Student: The target is human Death domain-associated protein 6: GPLGSGKKCYKLENEKLFEEFLELCKMQTADHPEVVPFLYNRQQRAHSLFLASAEFCNILSRVLSRARSRPAKLYVYINELCTVLKAHSAKKKLN
The starting nanobody, numbered sequentially like the target, is: EVQLVESGGGLVQAGGSLRLSCVASGITLSGRLTAWYRQPPGNERDWVATIKDDDTDYADSVKGRFTVSRDNAKNTLYLQMNSLEPEDTATYYCWDFNNEIWGQGTLVTVSS

Predicted starting complex, target first:
């Protein structure tokens, strides 16, 4: 809450969740090795405040849970995550 | 039914240009992660280019010569191929990651 707990920073948790998703992708998209670098590059371009946010934590948790339960839909989830990361791109919006 | 149909292949002299098209039906290409691949005669399928939104990426062998783009109104993916070399001879396929489907391919032959 606002009276002493403050807003929680999710940077480290989000980095861990994103790495878990990347590992899942590396295992399941081996026939298309360009996909993991494409996803990673979008994460590298996103605003640091978004990457540390509770909003991103919720998105990553949901995407990872869905990808583990429905591996045949992995590319759908990759596509969704790329869309979210693009919407929070740092480079074009700052100028 | 989801379908991808490639066209625009043919015989071209080295140094020439071609534009390939991939028309989609049963799905909307806008916002999708899609790619071009090629299969040279007697070889494995190789990645050429990937596009999502306005982000693109290319295999090193085609950077600066090939450009991937999309026309959302026509639901069509394009591959502009310039400065063609004999090593670009292949059947070219478009690919939609979400549905994991291939087109039937279009043959490009580059003569010296």
């Amino acid at each position: 809450g606002p009276l002493g707990s403050g807003k929680k920073c999710y940077k480290l948790e989000n980095e861990k969740l994103f790495e878990e998703f990347l590992e899942l992708c590396k295992m399941q998209t081996a026939d298309h090795p360009e996909v993991v670098p494409f996803l990673y590059n979008r994460q590298q371009r996103a605003h640091s405040l978004f990457l540390a946010s509770a909003e991103f934590c919720n998105i990553l948790s949901r995407v990872l849970s869905r990808a583990r339960s429905r591996p045949a839909k992995l590319y759908v989830y990759i596509n969704e995550l790329c869309t979210v990361l693009k919407a929070h791109s740092a480079k074009k919006k700052l100028n | 039914e989801v379908q991808l149909v490639e066209s625009g292949g043919g015989l071209v002299q080295a140094g020439g240009s071609l534009r390939l098209s991939c028309v989609a039906s049963g799905i909307t290409l806008s916002g999708r992660l899609t790619a071009w691949y090629r299969q040279p005669p007697g070889n494995e399928r190789d990645w050429v280019a990937t596009i999502k939104d306005d982000d693109t990426d290319y295999a090193d062998s085609v950077k600066g010569r090939f450009t991937v783009s999309r026309d959302n109104a026509k639901n069509t993916l394009y591959l502009q191929m310039n400065s063609l070399e004999p090593e670009d001879t292949a059947t070219y396929y478009c690919w939609d990651f979400n549905n994991e489907i291939w087109g039937q391919g279009t043959l490009v032959t580059v003569s010296s």

Tutor: Every structure and outcome here is a prediction, with no binding measurements behind it.

Student: What does L33H/T50R do to the nanobody in round one?

Tutor: It scores far below the start. L33 in CDR1 and T50 in CDR2 both rest against target F38. The variant has no reliable pose, but more polar, bulky side chains may suit that aromatic ring poorly.

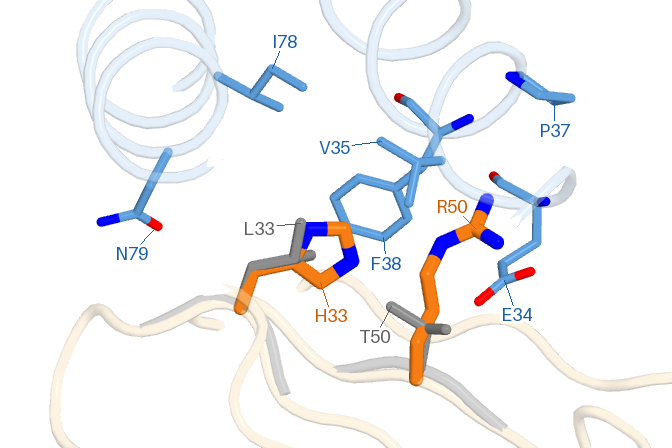
L33H/T50R overlaid on the earlier pose near target F38 and N79, with old side chains gray, new ones orange and target residues blue. Here and below, any dashes link polar atoms that lie close in one sampled model; a bond that most other predictions lack is treated as absent in the text.

Student: And L33S/D54Q/N98L?

Tutor: The calculation strongly disfavors it, and its placement is uncertain. Serine offers target F38 less surface, glutamine cannot keep CDR2's salt bridge from D54 to target K86, and leucine alters a CDR3 contact with target V76 and N79. Any could matter.

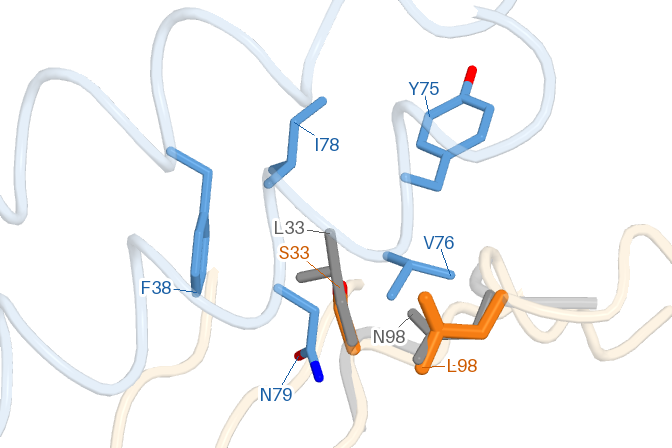
L33S and N98L overlaid on the earlier pose near target F38, V76 and N79.

Student: What about D55E/F97Y?

Tutor: It scores above the start and becomes the working design. In CDR2, E55 keeps the salt bridges to target R42 and R45 but leaves F38 and K86. In CDR3, Y97 retains phenylalanine's contacts with target H32, V35 and Y75 and adds a hydrogen bond to E34. That hydroxyl plausibly helps, though neither mutation is isolated.

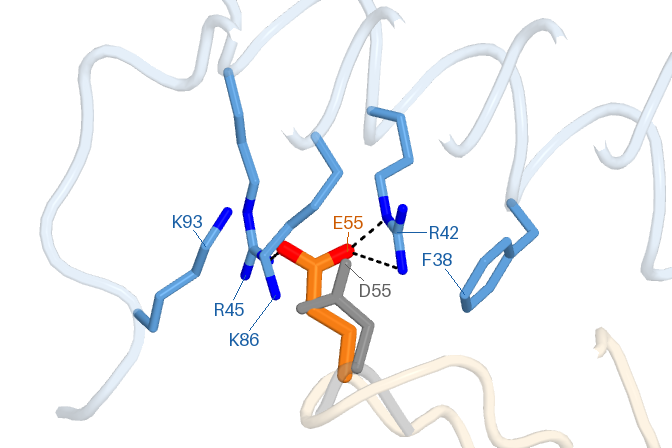
D55E near target F38, R42, R45 and K86.

Student: Round four is R32N/D53K/Y97F.

Tutor: It is far inferior by the score, with no dependable pose. R32 in CDR1 only grazes target N79, and D53 in CDR2 only grazes target K86. A lysine there might repel K86, while F97 lacks the hydroxyl that bonds to target E34.

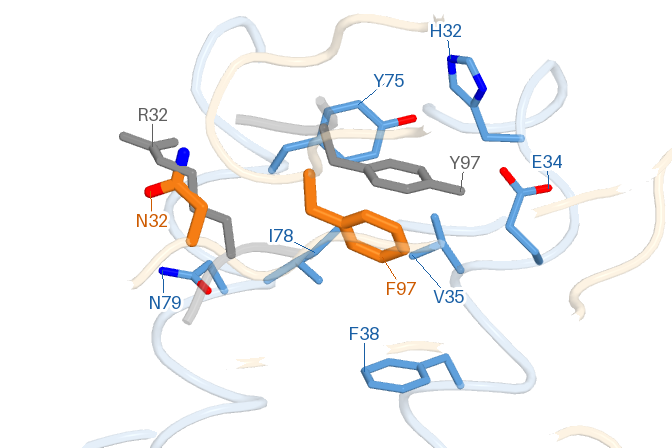
Y97F and R32N near target E34, Y75 and N79.

Student: How does E55W/Y97E fare?

Tutor: It scores far below the working design and cannot be placed with confidence. Tryptophan removes the charge paired with target R42 and R45, and glutamate replaces a ring with an acid beside target E34. Both look electrostatically costly.

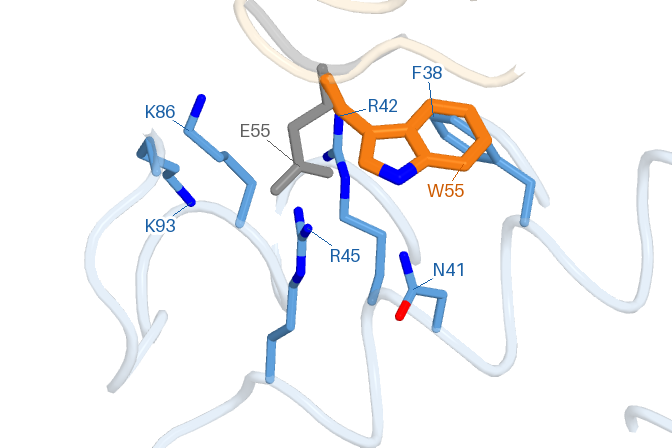
E55W overlaid on the earlier pose near target R42 and R45.

Student: And R32Y/E100D?

Tutor: Heavily disfavored by the calculation, without a trustworthy pose. E100 in CDR3 lies against target Y75, which the shorter aspartate may struggle to reach. R32's faint contact does little to explain the drop.

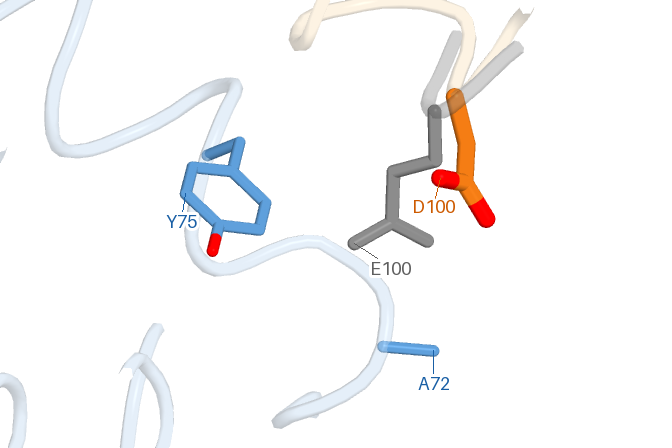
E100D overlaid on the earlier pose near target A72 and Y75.

Student: Round seven brings R32Q/D57E/N98V.

Tutor: This is superior by the score and becomes the working design. The longer E57 in CDR2 stays against target F38 while gaining a hydrogen bond to N41 and a salt bridge to R42. Q32 still only brushes target N79, and V98 keeps N79 but loses V76. Binder G31 recovers a backbone hydrogen bond to N79. Glutamate's reach is an appealing explanation, but the mutations share the credit.

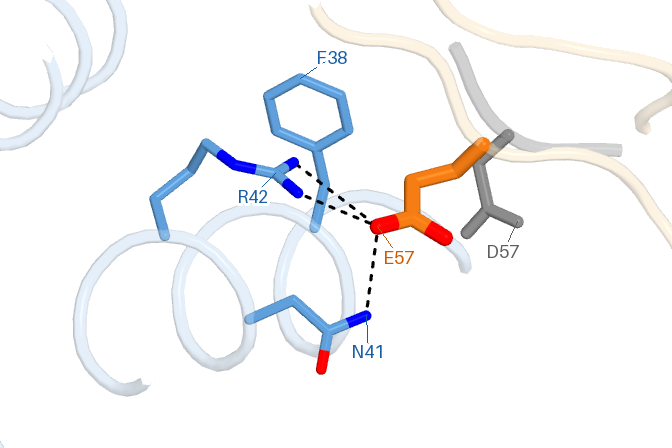
D57E near target F38, N41 and R42.

Student: What happens with K52L/E55N?

Tutor: The calculation favors it, so both carry forward. L52 in CDR2 gives up lysine's hydrogen bonds to target N79 and T83 but still meets F38 and C82, nonpolar partners that suit leucine. N55 trades its salt bridges for a hydrogen bond to target R42. Meanwhile binder D53 pairs with target K86, perhaps helped by losing the nearby positive charge, and V98 reaches target V76.

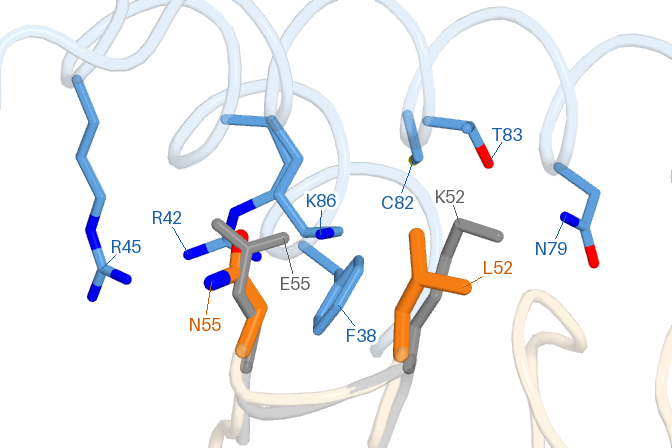
K52L/E55N near target F38, R42, C82 and K86.

Student: And L52Y/Y97L/V98P?

Tutor: Far inferior by the score, with no convincing pose. Tyrosine may crowd target F38 and C82, leucine cannot hydrogen-bond to target E34, and proline could distort CDR3 beside target V76 and N79.

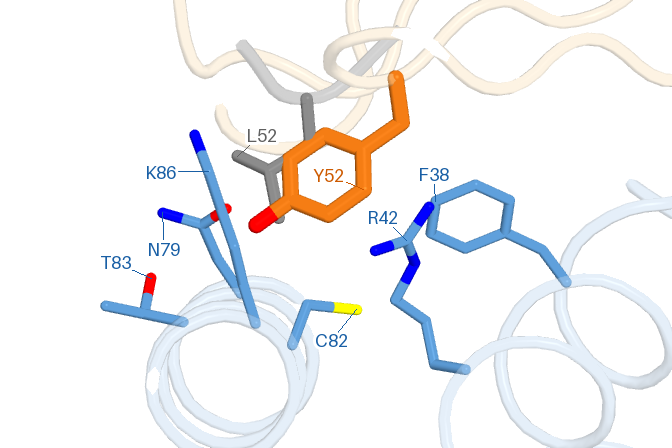
L52Y near target F38 and C82.

Student: Round ten tries T50S/E100T.

Tutor: It scores far below the working design. S50 still meets target F38, but T100 hardly reaches target Y75. Elsewhere, framework Y37 no longer nestles against target E34, and binder E57 loses its salt bridge to R42. Trimming these side chains may loosen the wider fit.

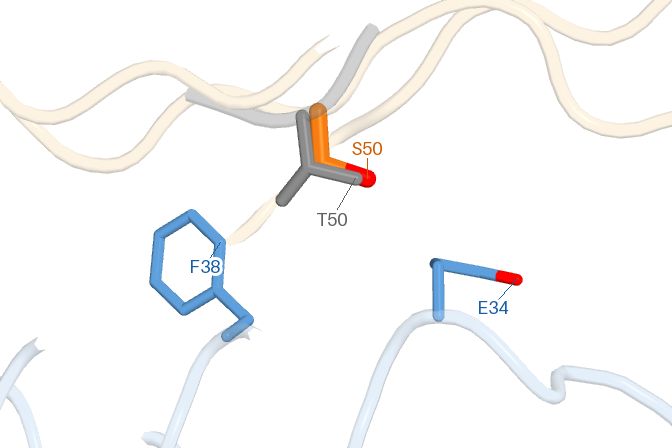
T50S near target E34 and F38.

Student: What about D54E/W95F?

Tutor: It scores about level, so the working design stays. E54 keeps the salt bridge to target K86 and adds some packing, while F95 in CDR3 touches target H32 as tryptophan does. Retaining an acid and an aromatic ring seems sufficient here.

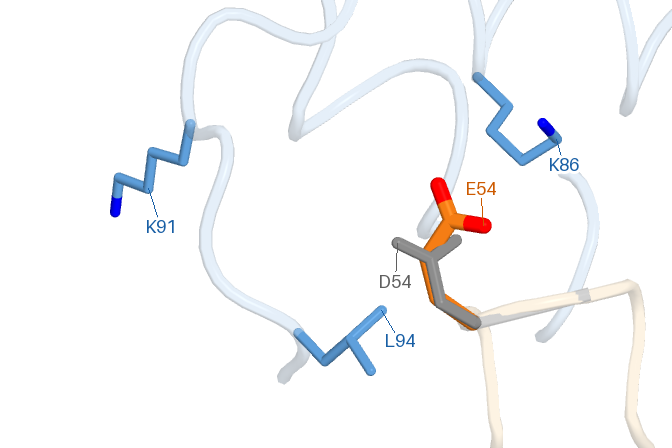
D54E near target K86.

Student: And G31F/L52T/D54I?

Tutor: The calculation disfavors it by a wide margin, and the pose is unresolved. Replacing glycine may strain the backbone that bonds to target N79. Threonine offers target F38 and C82 less nonpolar surface, and isoleucine cannot pair with K86.

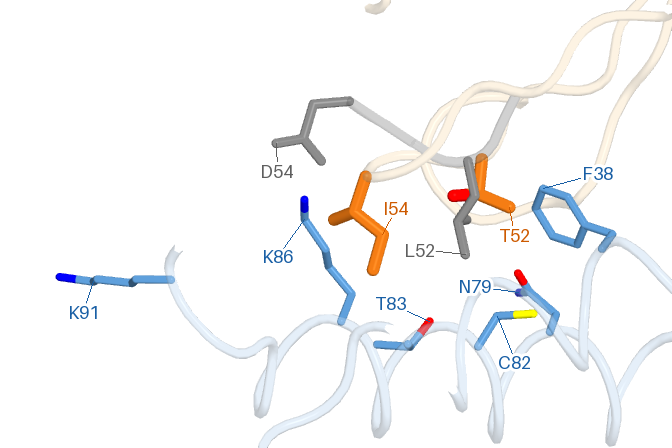
L52T and D54I near target F38, C82 and K86.

Student: Round thirteen is L33F/Y97K.

Tutor: It scores far lower, with no credible placement. Phenylalanine may be too bulky beside target F38. Lysine could in principle pair with target E34, but it removes the ring lying against H32, V35 and Y75.

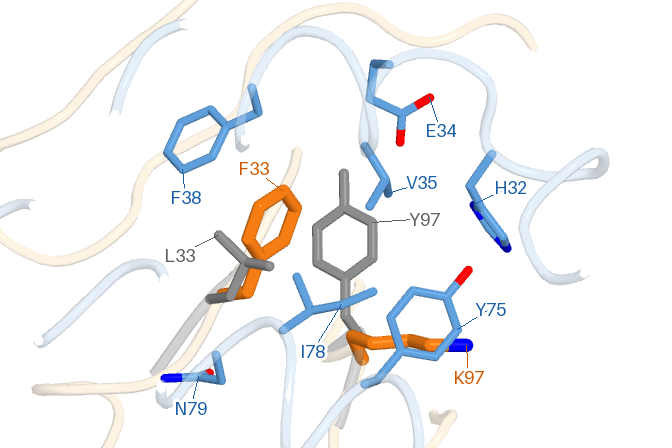
L33F/Y97K overlaid on the earlier pose near target E34, F38 and Y75.

Student: How about L33I/N55D/Y97F?

Tutor: Inferior by the score. I33 keeps leucine's contacts and adds packing with target N79 and C82, and D55 forms a salt bridge with target R42. However, F97 loses target H32 and E34, hydrogen bond included, and binder D53 loses K86. Those losses may outweigh the gains.

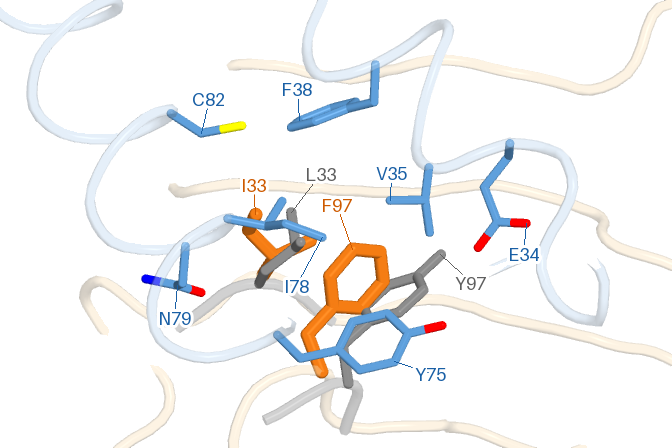
Y97F and L33I near target E34, F38, Y75 and C82.

Student: And L33I/D53E?

Tutor: It is strongly disfavored by the calculation. I33 still meets target F38 and keeps the backbone hydrogen bond to N79, while E53 touches target K86 without the salt bridge. Aspartate's length may fit better, but isoleucine appears in both of these lower-scoring variants and could contribute.

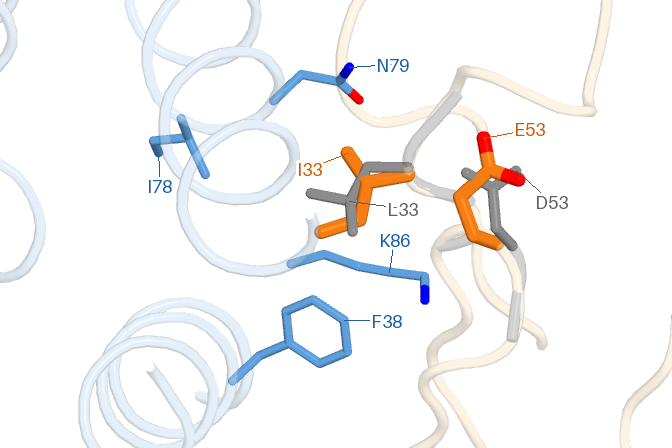
L33I/D53E near target F38, N79 and K86.

Student: Round sixteen is L52F/E57Y/Y97L.

Tutor: It scores far below the working design, and no pose is reliable. Phenylalanine enlarges the side chain facing target F38 and C82. Tyrosine removes the charge that by now pairs with both target R42 and R45, and L97 lacks the ring and hydroxyl. The blame cannot be divided.

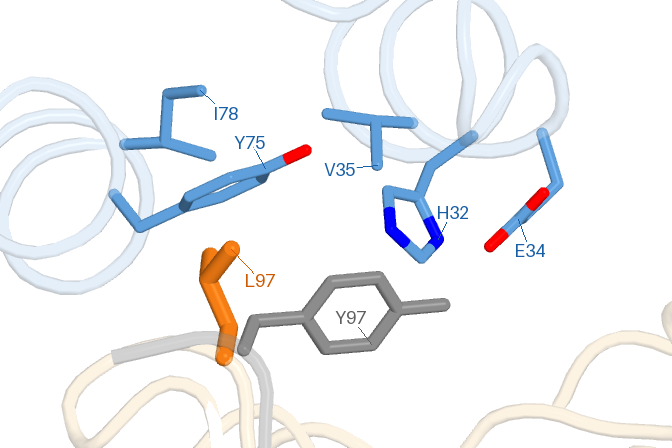
Y97L overlaid on the earlier pose near target H32, E34, V35 and Y75.

Student: What does L33R/D54Q/Y97L give?

Tutor: A design far inferior by the score, again without a settled pose. It puts a charge beside target F38, neutralizes a partner of K86 and forfeits the hydrogen bond to E34, each a plausible cost.

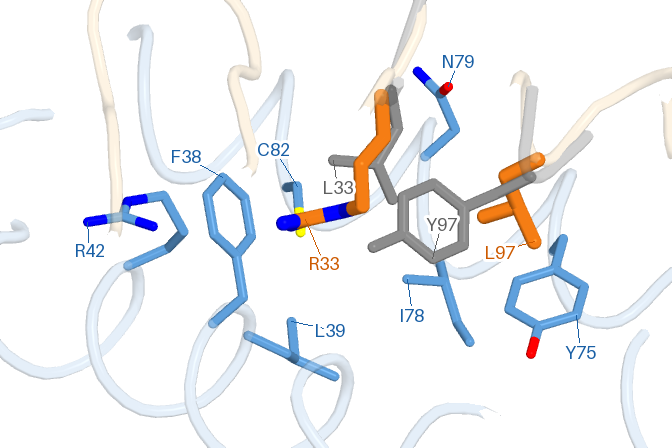
Y97L and L33R overlaid on the earlier pose near target F38, Y75 and N79.

Student: And G31P/T56S?

Tutor: The calculation disfavors it. P31 loses the backbone hydrogen bond to target N79 and only skims N79 and T83, possibly because proline constrains the loop. S56 in CDR2 loses threonine's faint touch on target F38, and binder D53 loses its salt bridge to K86.

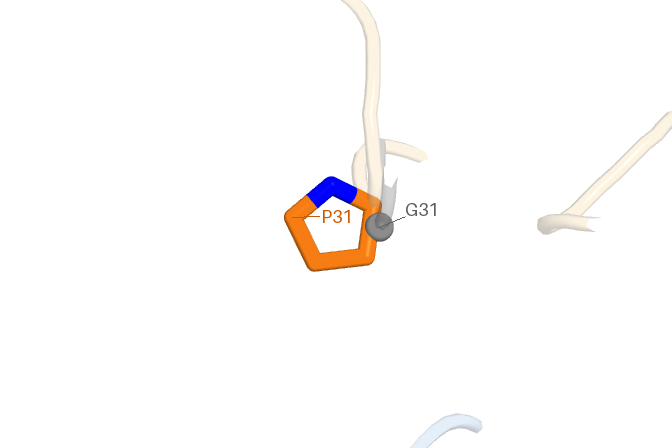
G31P, with no target residue close enough to be drawn.

Student: Which design comes out best overall?

Tutor: The one from round eight, which scores far above the start and has a confidently predicted interface. It carries R32->Q/K52->L/D55->N/D57->E/F97->Y/N98->V: EVQLVESGGGLVQAGGSLRLSCVASGITLSGQLTAWYRQPPGNERDWVATILDDNTEYADSVKGRFTVSRDNAKNTLYLQMNSLEPEDTATYYCWDYVNEIWGQGTLVTVSS

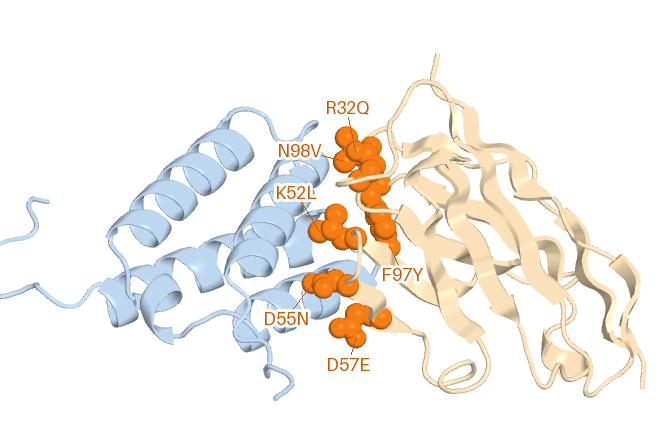
The final complex, with the target pale blue, the binder pale orange and side chains that differ from the start as orange spheres.

Student: So what does this target want from a binder?

Tutor: The predictions favor modestly sized side chains around target F38: binder L33, T50 and L52, the last also meeting C82. They favor backbone hydrogen bonds from binder G31 and L33 to target N79, with V98 against V76 and N79.

For the target's basic patch, they favor acids with suitable reach: D53 and either acid at 54 for K86, and E57 for R42 and R45. A neutral hydrogen-bonding side chain serves at 55.

Around target H32, E34, V35 and Y75, they favor binder Y97, offering both ring and hydroxyl. It is supported by an aromatic at 95, framework Y37, W47 and W102, and a long E100 against Y75.

The predictions argue against replacing L33, G31 or Y97, putting large rings at 52, shortening 100 or removing those acids. Since every round combines mutations, each preference is an inference.